# Minibinder changes against a RES/Xre antitoxin

The target was the type II RES/Xre toxin-antitoxin system antitoxin from Geoalkalibacter halelectricus.

Target sequence: MIRHLSHGDQGRESDMTGQAIAKTLGLDEQGESPMALVEIVRRGLPREALEALASSLRVSLSDLAEILPVSPRTLQRYSASKVRLLPKELSDHMLQIAKVYVRALEVFEDEERALAWLHAPIMSLGGKVPLSLLDTSAGVDLVMTTLGRIEYGVFA

Starting binder: MSREERERVAREQLLEIVSYWPVPPAEEVAALAERDVDAAVDEAIEWAEEEGSPLLRDLREVRRALDA

Modelled complex:
Amino acid sequence: MIRHLSHGDQGRESDMTGQAIAKTLGLDEQGESPMALVEIVRRGLPREALEALASSLRVSLSDLAEILPVSPRTLQRYSASKVRLLPKELSDHMLQIAKVYVRALEVFEDEERALAWLHAPIMSLGGKVPLSLLDTSAGVDLVMTTLGRIEYGVFA
Amino acid sequence: MSREERERVAREQLLEIVSYWPVPPAEEVAALAERDVDAAVDEAIEWAEEEGSPLLRDLREVRRALDA
Repeated sequence: MIRHLSHGDQGRESDMTGQAIAKTLGLDEQGESPMALVEIVRRGLPREALEALASSLRVSLSDLAEILPVSPRTLQRYSASKVRLLPKELSDHMLQIAKVYVRALEVFEDEERALAWLHAPIMSLGGKVPLSLLDTSAGVDLVMTTLGRIEYGVFA
Repeated sequence: MSREERERVAREQLLEIVSYWPVPPAEEVAALAERDVDAAVDEAIEWAEEEGSPLLRDLREVRRALDA
């Protein structure tokens, strides 16, 4: 993974972060810009984004549903062909989880290491698994702060 | 600062650093640190070098301070 470009490429770095988020959610070329992601989330992510996000995190769809959370009944309803777009609030939560995953990729600069960290109990998080904390915005913020400390120094 | 004081500070700093790691390597380093802080810092640095850990810089600062 290429870390940084020259100062003149800051716009491309932002686009590359958006590209990684879009890829995490299975949006491919759609949603590659930050503004496109906003519009897509406002309309609702395609239901296929649930499977894409679960695949990116290497969890079962059932495990992801617990993190969101989404009840088994609701998950079954989305699997039926009647629902094409997910609710805005659920879509926004999925976007926040995708941002954490992309942030971990940036910090560890290796997908396997990022996933290992996200899946393991972490002492500084009270022995909790980072993925399990993403069910609330407070938990998302805590994990993002922890990733920042890892990247920029524990004693900063 | 005496060697004993440097060891106590290094142990505290090392334990804080490894608390951001997955538990199995973190617990192994923490257990070693209670017996032999020099060996624990060296093992943490070796693991961090092998894994490409972003925490390697912090660990090297601990090593330098302990050796001062």

All structures and binding outcomes were computed rather than measured.

## Helix 1 and the interface loops

With E to V at position 16 and L to V at position 55, predicted engagement was worse than for the starting baseline. Binder position 16 kept target F155 but lost V154, while the shorter loop residue V55 only grazed target I150. Either loss could have mattered.

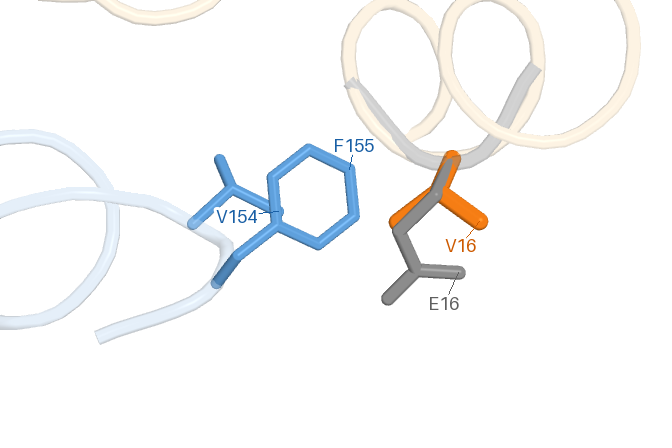
E to V at position 16 near target V154 and F155, with the old side chain gray, the new one orange and target residues blue. Each close-up shows one of several predicted models, with close polar atoms joined by dashes; the discussion ignores those that don't recur across predictions.

Under S to A at position 19 and P to E at position 24, modelled binding was better, and this mutant became the baseline. A backbone hydrogen bond to target M123 shifted from binder position 19 to W21, and binder P22 and V23 gained packing on target I122 and M123. E24 made no stable contact, so the pair may have acted by reseating the backbone.

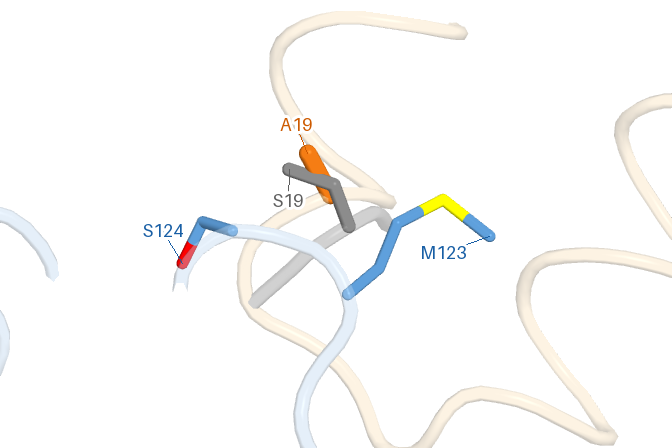
S to A at position 19, with target M123 and S124.

Predicted affinity following Q to W at position 13 and P to W at position 22 was far lower. Binder W13 reached target V154 and A156, but W22 lost target I122, and binder E16 and I17 left target F155. The bulky rings may have displaced their neighbours.

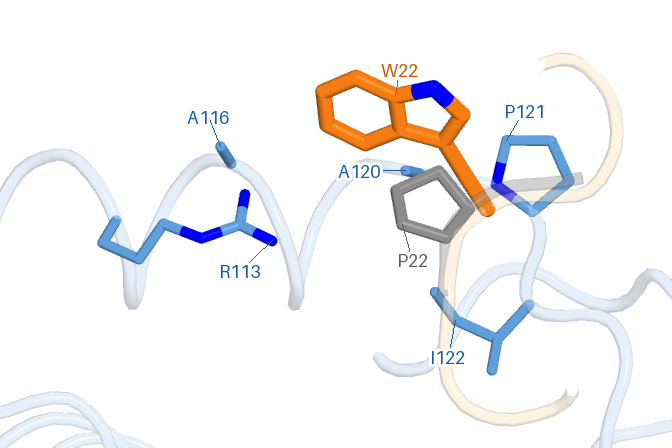
P to W at position 22, with target A120, P121 and I122.

## Helices 1, 2 and 4

The computed effect of E to A at position 16 and D to K at position 58 was neutral, so the baseline stood. Binder A16 gave up target F155, while K58 in helix 4 packed on that ring instead of hydrogen bonding to the target's V154 backbone. These effects may have offset each other.

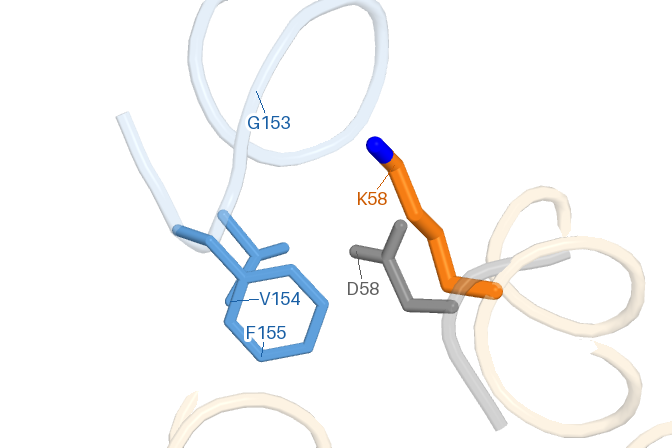
D to K at position 58, with target G153, V154 and F155.

With V to Q at position 23, predicted binding weakened. This helix 2 residue kept its backbone bond to target P121 but lost I122, and binder W21 lost its bond to target M123. A compact, nonpolar side chain probably suited this hydrophobic loop better than an amide.

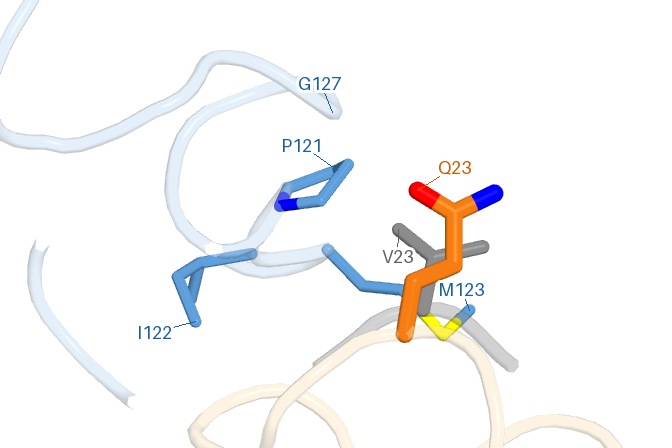
V to Q at position 23, with target P121, I122 and M123.

With I to A at position 17 and D to L at position 58, the target was engaged less well in the model. Binder I17 had packed on target V154 and F155, whereas alanine hardly reached V154. Binder L58 exchanged a hydrogen bond for packing on target G153 and F155. Since the K58 mutant had tolerated losing that bond, the shortened position 17 was a plausible cause.

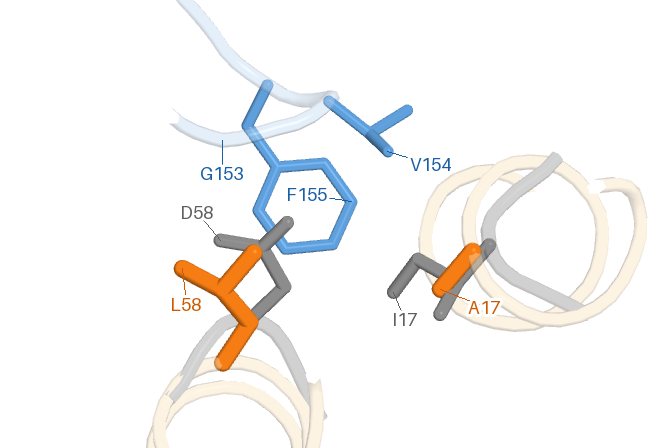
I to A at position 17 and D to L at position 58, with target G153, V154 and F155.

## The periphery and positions 16 and 54

Under A to R at position 30 and S to L at position 53, predicted binding was better, and both were carried forward. Binder R30 only brushed target M123, and L53 had no lasting contact. Binder E16 gained target V154 and D58 gained F155, but other contacts were lost, leaving no clear explanation.

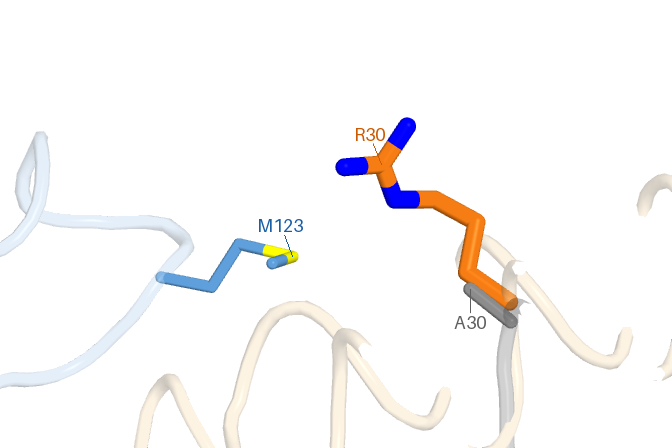
A to R at position 30, with target M123.

Computed affinity following E to F at position 16 and P to Q at position 54 was far lower. Binder F16 added packing on target F155, and Q54 still met target F108 and I150. The contacts did not explain the drop, though proline's rigid, nonpolar ring may have suited that hydrophobic patch better.

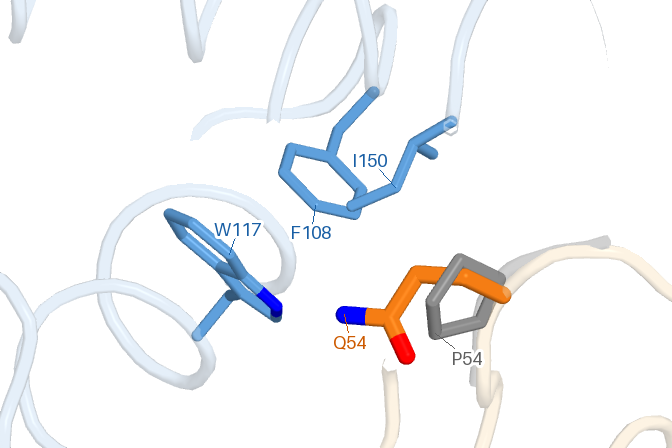
P to Q at position 54, with target F108, W117 and I150.

The predicted effect of E to Q at position 16 was neutral, and E16 stayed. This helix 1 side chain moved from target V154 to F155, suggesting that its negative charge was dispensable.

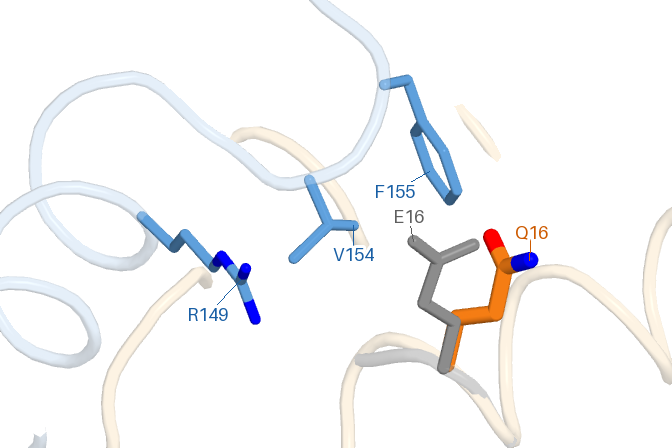
E to Q at position 16, with target R149, V154 and F155.

With E to R at position 43, modelled binding improved, giving a new baseline. Neither residue made steady contact from helix 3, although binder L55 gained packing on target G153. The charge reversal presumably acted indirectly.

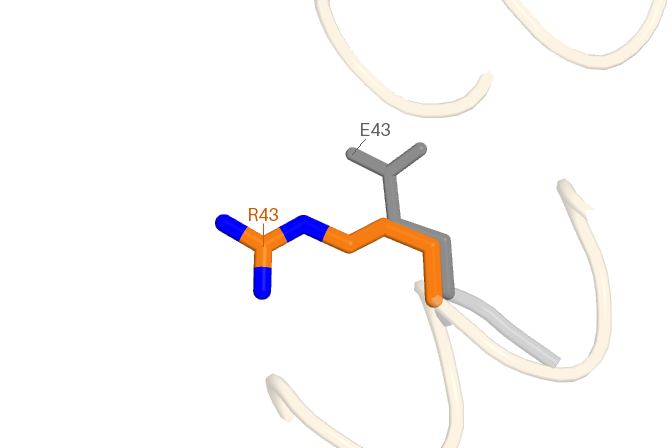
E to R at position 43, with no target residue close enough to be drawn.

## Positions 20, 21 and 55

With Y to L at position 20 and W to I at position 21, predicted engagement was far worse than the baseline's. Binder L20 kept the backbone bond to target W117 and packing on R149 and I150, but lost T146 and V154. Binder I21 lost the backbone bond to target M123. The aromatics probably supplied reach and positioning, though their shares were not separated.

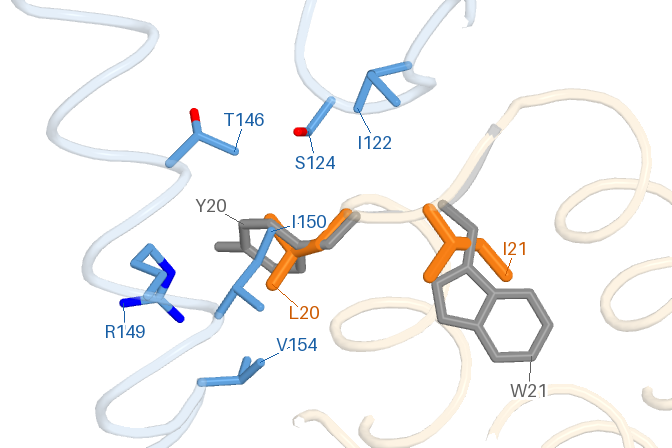
Y to L at position 20 and W to I at position 21, with target I122, T146, R149, I150 and V154.

Under L to H at position 55, modelled binding was much worse. Histidine retained leucine's packing on target I150, G153 and V154 and added hydrogen bonds to the target's R149 and I150 backbone. These apparently could not repay the cost of burying a polar ring.

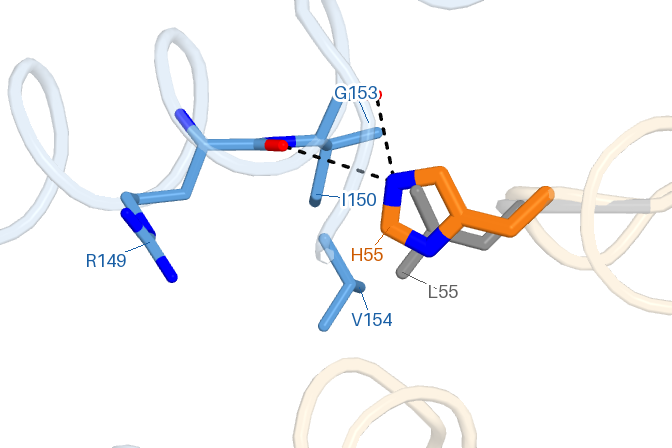
L to H at position 55, with target R149, I150, G153 and V154.

Predicted affinity following L to I at position 55 was also far lower. Isoleucine lost target G153 and scarcely met I150 and V154. Like valine, it branches next to the backbone, suggesting that leucine's shape mattered as well as its hydrophobicity.

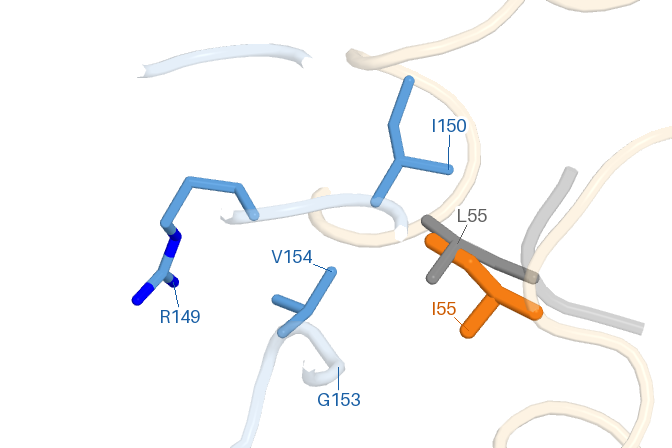
L to I at position 55, with target R149, I150, G153 and V154.

## The edges of the interface

The computed effect of Q to V at position 13 and A to L at position 19 was an improvement, and both entered the baseline. Binder V13 still packed on target F155, and L19 kept its backbone bonds to target S124. Binder E61 gained F155 as I17 lost it. Valine may have suited the aromatic ring better, but the contacts did not single out either change.

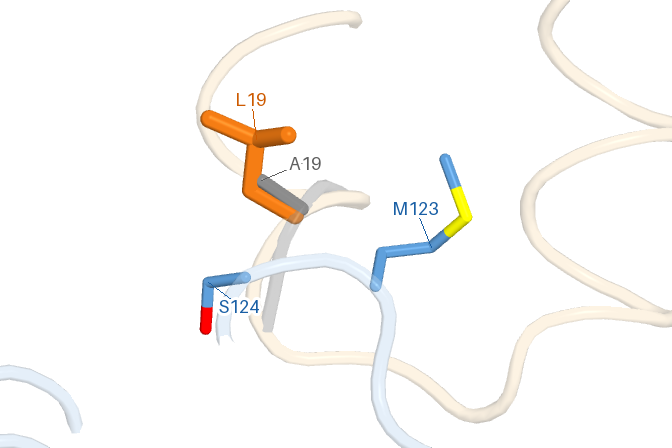
A to L at position 19, with target M123 and S124.

With E to D at position 27 and D to Y at position 58, predicted binding weakened. Binder position 27 remained marginal beside target M123. Binder Y58 lost aspartate's hydrogen bonds to the target's V154 and F155 backbone, and binder E61 and V62 left F155, perhaps crowded out by the ring.

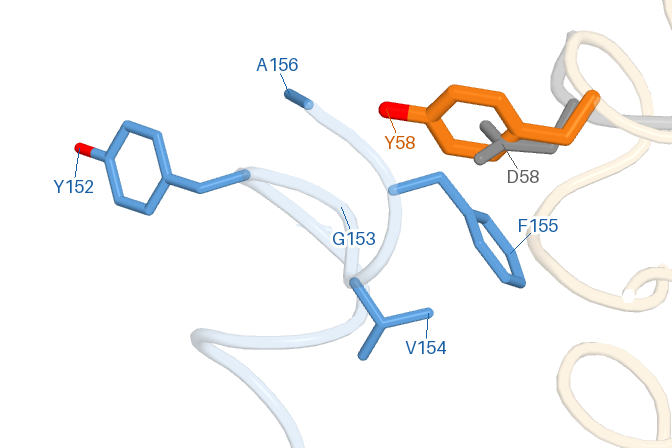
D to Y at position 58, with target G153, V154 and F155.

With E to R at position 27, the target was engaged about as well in the model, so the baseline was kept. Both side chains only skimmed target M123, which suggested that charge mattered little there.

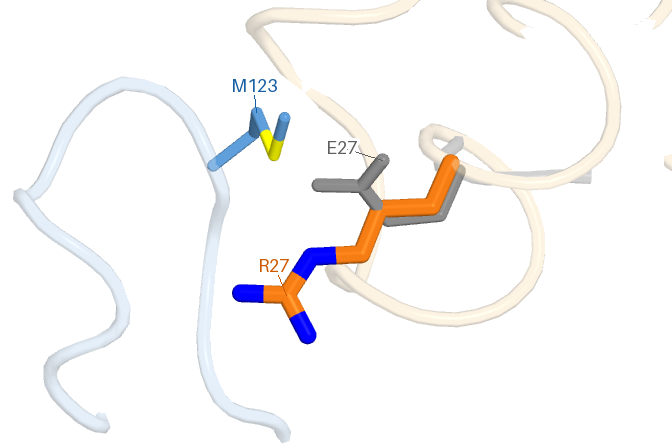
E to R at position 27, with target M123.

## The whole interface

The best design carried V13, L19, E24, R30, R43 and L53. It had a confidently modelled interface and was predicted to bind far better than the start.

Final binder: MSREERERVAREVLLEIVLYWPVEPAEEVRALAERDVDAAVDRAIEWAEEEGLPLLRDLREVRRALDA

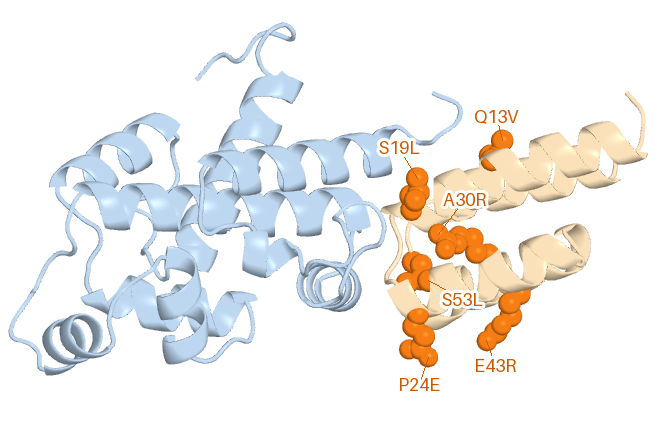
The final complex, with the target pale blue, the binder pale orange and side chains that differ from the start as orange spheres.

The predictions favored a binder whose backbone at positions 19, 21 and 23 paired with the target's P121–S124 loop, with compact, nonpolar P22 and V23 alongside. They favored keeping binder Y20 against target T146, R149 and I150, with W21 beside it. Binder P54 covered target F108, W117 and I150, and position 55 needed leucine against I150. Around target V154 and F155, they favored hydrophobic V13 and I17 plus D58, whose carboxylate could accept backbone hydrogen bonds.

Binder positions 16 and 27 tolerated some changes of charge, and changes away from the interface also helped. The predictions argued against glutamine at 23 and histidine or isoleucine at 55. Less certainly, because the changes came in pairs, they disfavored tryptophan at 13 and 22, smaller residues at 17, 20 and 21, glutamine at 54 and tyrosine at 58.